The target is a Chryseobacterium protein annotated as an omptin family outer membrane protease, possibly one domain of it: MNTIKIMLISMFCTLMYSQLAGQAFKVEELAAFNKLDRAAFKTEIKKYRYTFYDKTESPAFILFEYDSPDFTYKIGKFEYTEDKSQDHIEFQFKDKKEHDSYIKTILSAGYQQTEKGKVLTGENYVDYFKNKAQIRMVYPKTTQDNYTILVFK

The starting design is an 80-residue minibinder: QEDEDEKRRKRRRERRELIEEAMEMLEDLRSSSGNNKEEFEEAVEEMKEFLKKHKGRFSPLAWRFLAHLAHNVIRKARRQ

The predicted pose of the binder on its target:
């Protein structure tokens, strides 16, 4: 097998593994997802091979949940009935290195930390604001739980 | 398969019912903010125990969302 064939086989295998592995999103991509309507979001998220998990409806909101191909990541699109300013994306991941990267990116984009606290269920959170744009990072209490980043309009 | 489709439908029904219960509890919590402090704080504890008790019955995204809603309701009430 010559060098060119070995390189092509290696590139193909790398591409196949990339398509099977879950893909995380940058803060900017999460914000862009939040701006899409439901039909556009469904089309867009499928390009990343995320698969539909469930839809939850109540009179107050609708939630669409998707899983990454390897189930490493979860993304939820929340749309409120009354107050559209509260529409947001929730993105869940476990890796601390990804968390550290998110914080660096949030700060580099000009967000400023404005608040820290605990949610009702005991997890720590940190809010970041850039003008009226809000990002909340919620920290897991155990290694079994996920980090959650909430990206608002 | 038919059995797997029915199991998925049952899980969705149960989750919808649990969401409805959670939303009723959130409304009770919001309404209690105009009551005396003891009644409000009892409602806060009831919401906390509900979320803790049912954590595994929600998807992780839905559970995080409900905790977020409750947090906002409580913060708004305590600022008043």
């Amino acid at each position: 097998m010559n060098t060119i064939k070995i390189m092509l086989i290696s590139m193909f295998c790398t591409l196949m593994y990339s398509q099977l592995a879950g893909q995380a999103f940058k803060v900017e991509e999460l914000a862009a997802f939040n701006k899409l309507d439901r039909a556009a979001f469904k089309t867009e998220i499928k390009k990343y091979r995320y698969t539909f998990y469930d839809k939850t409806e109540s009179p107050a909101f609708i939630l669409f949940e998707y899983d990454s191909p390897d189930f490493t990541y979860k993304i939820g699109k929340f749309e409120y009935t009354e107050d559209k300013s509260q529409d947001h994306i929730e993105f869940q991941f476990k890796d601390k290195k990804e968390h550290d990267s998110y914080i660096k990116t949030i700060l580099s984009a000009g967000y400023q930390q404005t608040e820290k606290g605990k949610v009702l269920t005991g997890e720590n959170y940190v809010d970041y604001f850039k003008n009226k744009a809000q990002i909340r990072m919620v920290y897991p209490k155990t290694t079994q739980d996920n980090y959650t980043i909430l990206v608002f309009k | 398969q038919e059995d797997e489709d029915e199991k998925r439908r049952k899980r969705r029904r149960e989750r919808r019912e649990l969401i409805e219960e959670a939303m009723e509890m959130l409304e009770d919590l919001r309404s209690s903010s105009g009551n005396n402090k003891e009644e409000f704080e009892e409602a806060v504890e009831e919401m906390k125990e509900f979320l803790k008790k049912h954590k595994g019955r929600f998807s992780p995204l839905a559970w995080r969302f409900l905790a977020h809603l409750a947090h906002n309701v409580i913060r708004k009430a305590r600022r008043q």

The site lies mainly on the target's strands, where F61, F78, Y80, L150 and F152 sit among charged residues such as E65, K74, E90 and E123. The binder lays its third helix across this surface. Its first helix reaches target Y53, D54 and T56, and its second meets the loop residues L120, T121 and D145. All structures and binding effects described here come from computation, and none has been measured.

In comparison to the starting design, the first running best, the mutant carrying K48I and K55R shows a predicted loss of affinity. Both second-helix residues keep their partners: I48 touches target L120, and R55 pairs with target D145. Elsewhere, binder M47 leaves L120 and binder R15 loses its salt bridge to target E65. Neither change can be blamed individually.

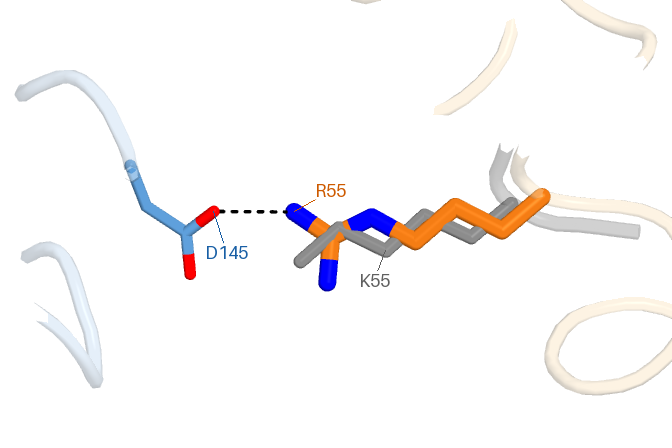
K55R beside target D145, with the old side chain in gray, the new one in orange and the target in blue. These views use one predicted model apiece and draw its polar contacts as dashes; the description keeps to bonds found in a majority of the models.

S59Q with H71W is predicted to reduce affinity sharply. In the loop before the third helix, Q59 trades serine's hydrogen bond to target E65 for bonds to target D54 and T56. W71 keeps the bond to target Y125 and also reaches K118. Binder P60, however, loses its backbone hydrogen bond to target Q92, suggesting that the larger side chains displace the start of the helix.

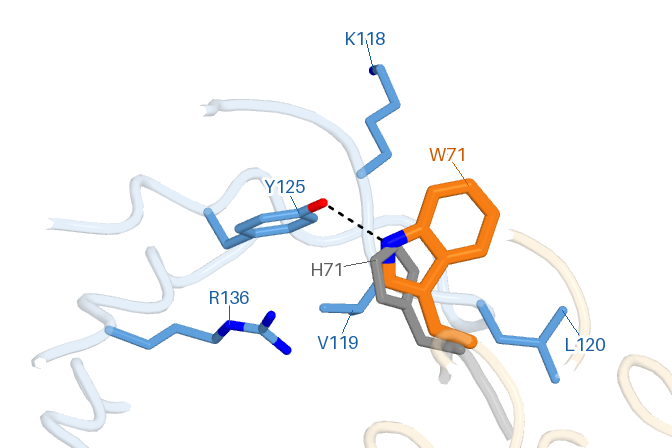
H71W with target K118, V119, L120, Y125 and R136.

According to the prediction, L61W and F65Y make the binder far worse at holding the target. The original L61 lies against target E65, K74, I75, E90 and Q92, while F65 meets target F61, F78, Y80 and H88. The mutant cannot be placed reliably, so its contacts are unknown. The added bulk may exceed the room under the third helix.

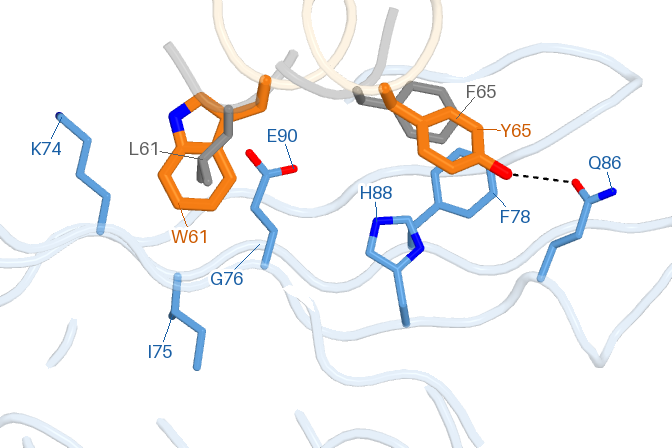
L61W and F65Y with target K74, G76, F78, H88 and E90.

The modelled interface after K48I and L61H is much less stable. I48 again touches target L120. H61 extends leucine's contacts to target L63 and G76 and hydrogen-bonds to E90, but binder P60 leaves target K74. The loss exceeds that of the earlier K48I mutant, hinting that a polar ring fits position 61 poorly despite its extra contacts.

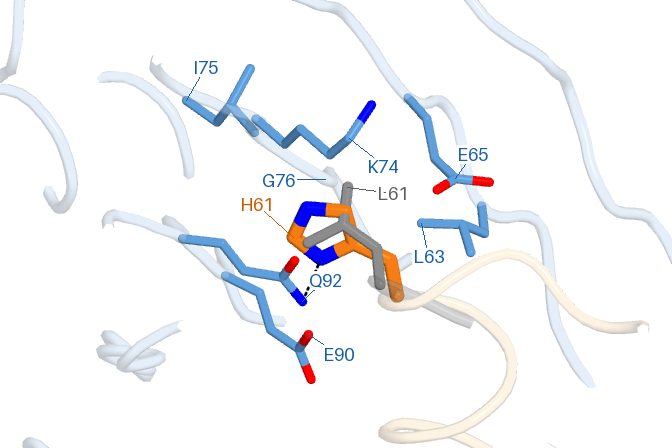
L61H with target L63, E65, K74, G76, E90 and Q92.

What M47L and A70Y do to predicted binding is weaken it. L47 keeps methionine's contact with target L120, Y70 presses against it where alanine only grazed it, and binder L51 now touches it too. Crowding around this loop residue is possible, but the contacts give no clear explanation.

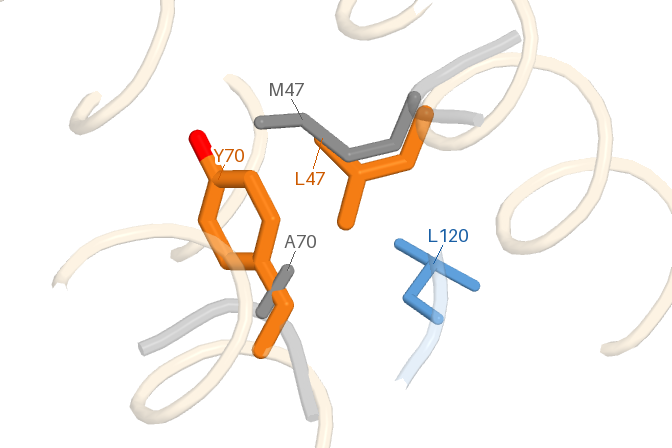
M47L and A70Y around target L120.

The computed verdict on K48I with S59M is greatly reduced binding. I48 stays on target L120, while M59 spreads over target Y53 through T56 and cannot replace serine's hydrogen bond to target E65. The links from binder P60 to target Q92 and from binder K55 to target D145 also break. Together with the S59Q mutant, this suggests that the loop needs a small residue.

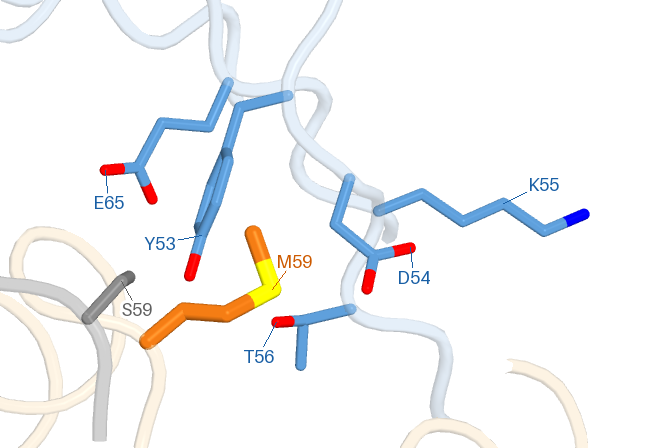
S59M with target Y53, D54, K55, T56 and E65.

In comparison to the running best, the binder carrying W63D shows a large predicted loss of affinity. The third-helix tryptophan rests on target T121 and E123, whereas aspartate finds no lasting partner. The change probably costs a broad nonpolar contact and puts a negative charge near E123. New hydrogen bonds from binder H68 and N72 to target Q86 do not compensate.

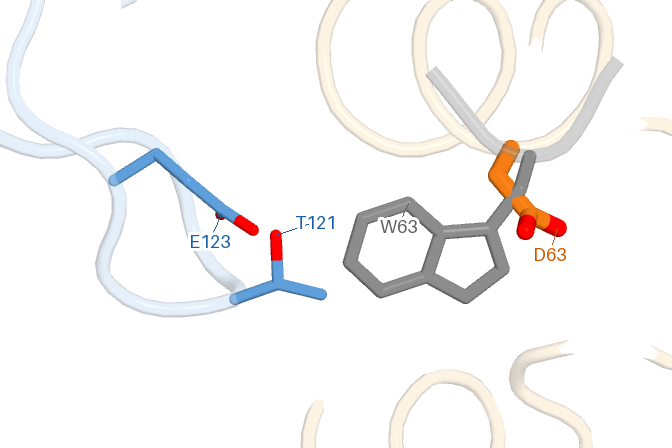
W63D with target T121 and E123.

L61F with R64M is predicted to reduce affinity. F61 of the binder reaches further, to target L63, G76 and F78, while M64 stays near target E90, V138 and T148 but lacks arginine's salt bridge to E123. The first helix also shifts, with binder M23 moving from target F61 to A60. Either the larger ring or the missing charge could be responsible.

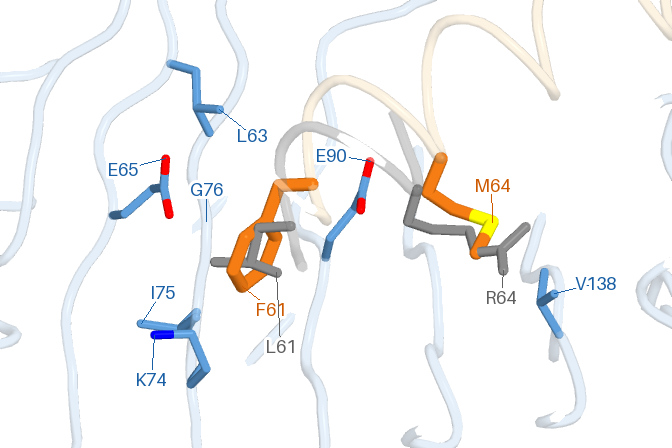
L61F and R64M with target L63, E65, K74, E90 and V138.

According to the prediction, H71V makes the binder much worse at holding the target. Valine still touches target V119 and Y125 but cannot form histidine's hydrogen bond to Y125. Distant links to target Q92 and D145 are lost as well. Because this change is made alone, it suggests that a polar contact at position 71 helps to seat the third helix.

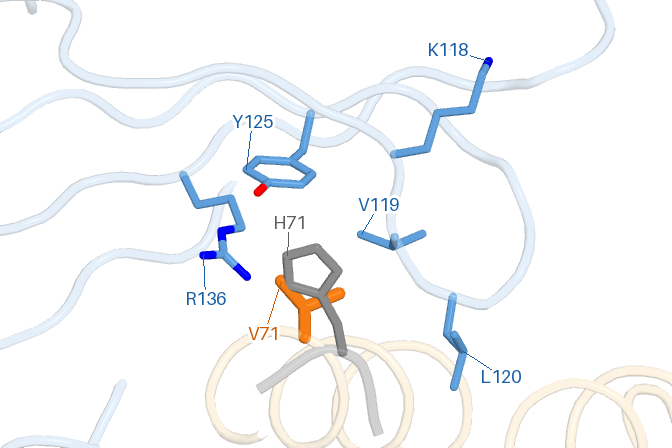
H71V with target K118, V119, L120, Y125 and R136.

The modelled interface after R12Y is about as stable as before. The first-helix arginine touches target D54, and tyrosine makes no persistent contact. The salt bridge from binder R15 to target E65 disappears too, so neither interaction seems to contribute much.

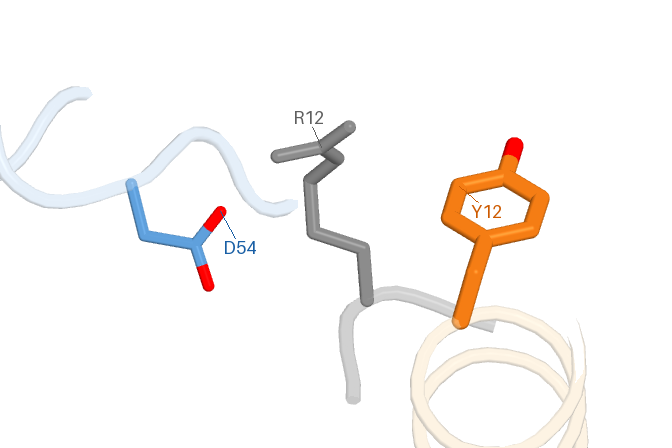
R12Y near target D54.

What K52L does to predicted binding is strengthen it. The lysine in the second helix has no stable partner, whereas leucine settles against target T121, which binder L51 and W63 already touch. It plausibly extends a nonpolar patch around the threonine's methyl group. The gain comes despite loss of the bridge from binder R15 to target E65, and this mutant becomes the running best.

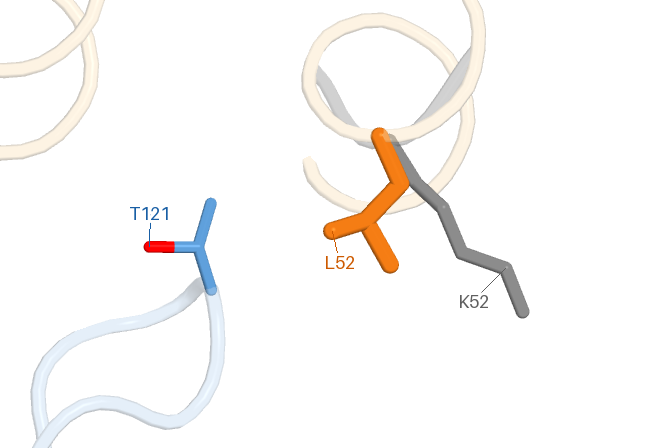
K52L beside target T121.

The computed verdict on R12K, made on the K52L design, is essentially unchanged binding. Arginine only brushes target D54 here, and lysine makes no regular contact. As with tyrosine, position 12 appears peripheral, and the change is not kept.

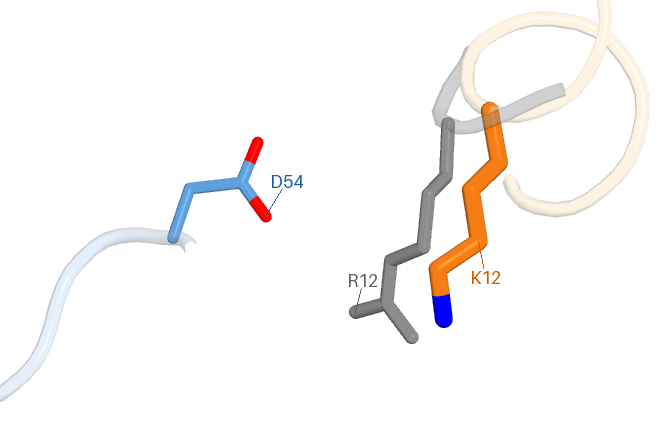
R12K near target D54.

In comparison to the running best, the binder carrying R64M and H71D shows no real change in predicted affinity. M64 touches target E123, V138 and T148 but gives up the E123 salt bridge and the contact with E90. D71 exchanges the hydrogen bond to target Y125 for a salt bridge with target R136. The changes may offset each other or both be mild, and neither is carried forward from this mutant.

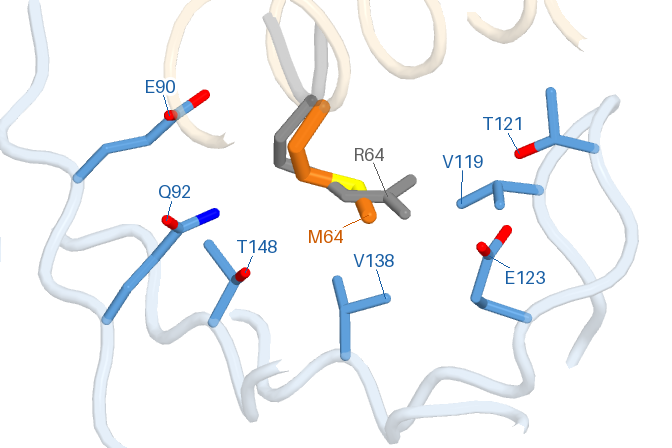
R64M with target E90, E123, V138 and T148.

L61E with I74H is predicted to reduce affinity severely. No trustworthy arrangement of the complex emerges, so only the old contacts can guide an explanation. Glutamate would put a negative charge where leucine lies against target E65 and E90, and histidine replaces a nonpolar partner of target L120. Either could be costly.

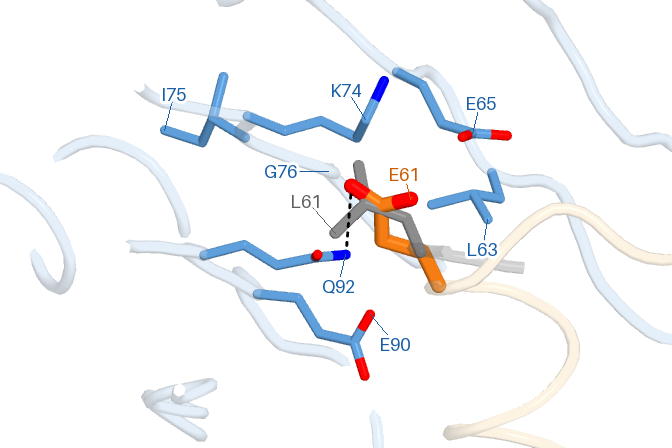
L61E with target L63, E65, K74, E90 and Q92.

According to the prediction, M47V makes the binder no better or worse at holding the target. Valine preserves methionine's contact with target L120, suggesting that a shorter nonpolar side chain suffices at this second-helix position. The running best retains M47.

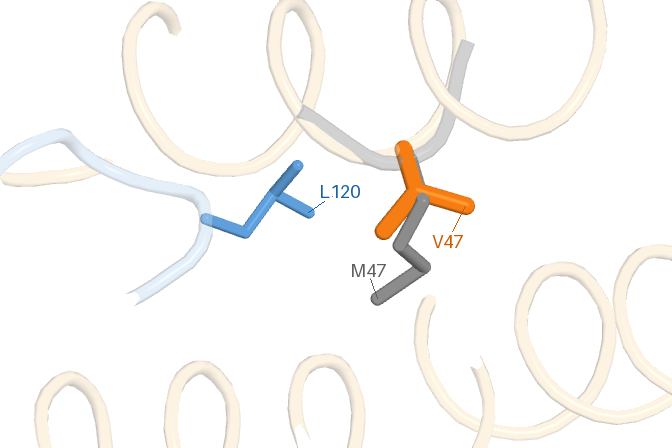
M47V beside target L120.

The modelled interface after R64Y and F65W is far less stable. Y64 loses the salt bridge to target E123 and the contacts with E90 and T148. W65 keeps phenylalanine's aromatic neighbors and hydrogen-bonds to target Y80, but the backbone bond to E90 is gone. Binder L69 also leaves Y80, and binder P60 loses its bond to target Q92. The larger rings may prevent the helix from lying flat.

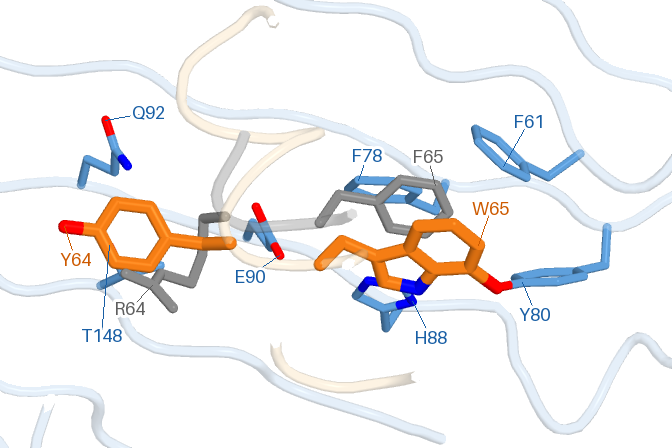
F65W and R64Y with target F61, F78, Y80, H88, E90 and T148.

What L61V and H71D do to predicted binding is strengthen it. V61 keeps most of leucine's partners, exchanging target I75 for L63. D71 leaves target Y125, touches V119 and L120, and hydrogen-bonds to the L120 backbone. Binder L69 gains target F61, while binder R75 loses its bridge to target E115. A compact valine and a new polar anchor may seat the helix better, though neither change is tested alone. Both join K52L in the running best.

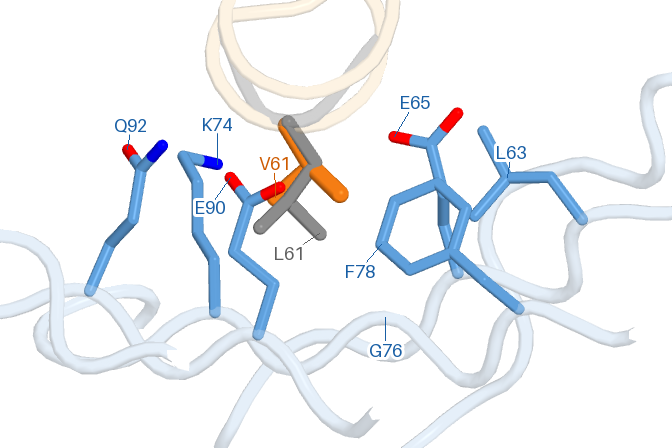
L61V with target L63, E65, K74, E90 and Q92.

The computed verdict on V44Y with A70Y is reduced binding. These second- and third-helix positions originally only skim target L120. Both tyrosines make fuller contact with it, but binder M47 loses its own. As in the earlier A70Y mutant, added bulk around L120 brings no benefit, perhaps because the existing side chains already fill the space.

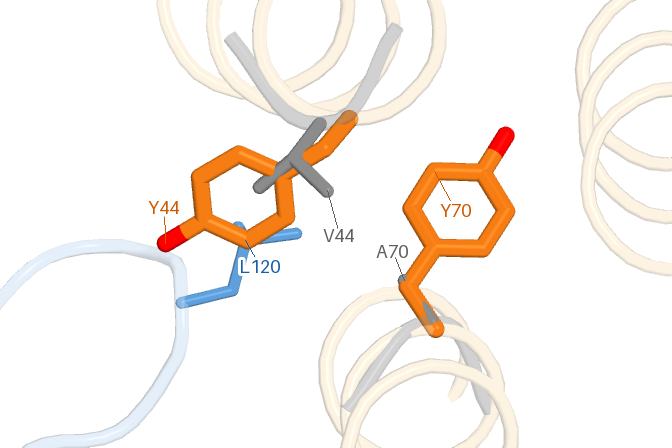
V44Y and A70Y around target L120.

In comparison to the running best, the binder carrying R30K shows about the same predicted affinity. Neither arginine nor lysine at this first-helix position engages the target consistently, and the charge is conserved. The change is not kept.

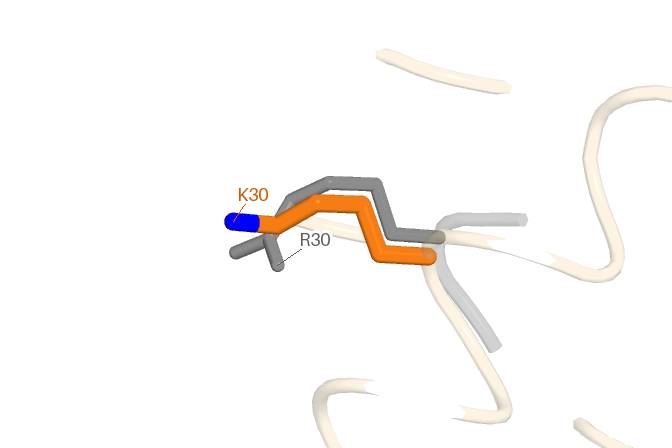
R30K, with no target residue close enough to be drawn.

The best design overall carries K52L, L61V and H71D. It is predicted to bind better than the starting design, and its interface is modelled with confidence: QEDEDEKRRKRRRERRELIEEAMEMLEDLRSSSGNNKEEFEEAVEEMKEFLLKHKGRFSPVAWRFLAHLADNVIRKARRQ

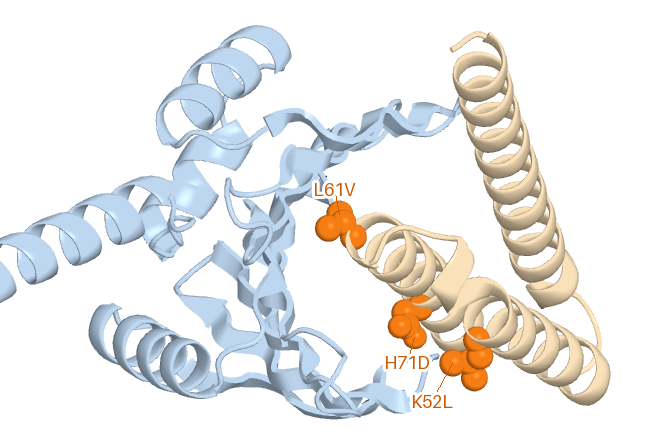
The final complex, with the target in pale blue, the binder in pale orange and the changed side chains as orange spheres.

The predictions favor a binder whose third helix lies closely along the target's strands, with a small serine at 59 bonding to target E65 and the P60 backbone bonding to target Q92. They favor a compact aliphatic residue at binder position 61, tryptophan at 63 against target T121 and E123, and phenylalanine at 65 against target F61, F78 and H88. Arginine at 64 pairs with target E123, although methionine is tolerated alongside H71D. Position 71 appears to need a polar group, such as aspartate bonding to the target L120 backbone. On the second helix, leucine at 52 adds a useful contact with target T121, and moderately sized nonpolar residues suit the surroundings of L120. Binder positions 12 and 30 tolerate the changes tried.

The predictions disfavor aspartate at binder position 63 and valine at 71, each tested alone. On the weaker evidence of paired changes, they also disfavor longer side chains at 59, rings or a negative charge at 61, larger aromatics at 65, and tyrosines crowded around target L120.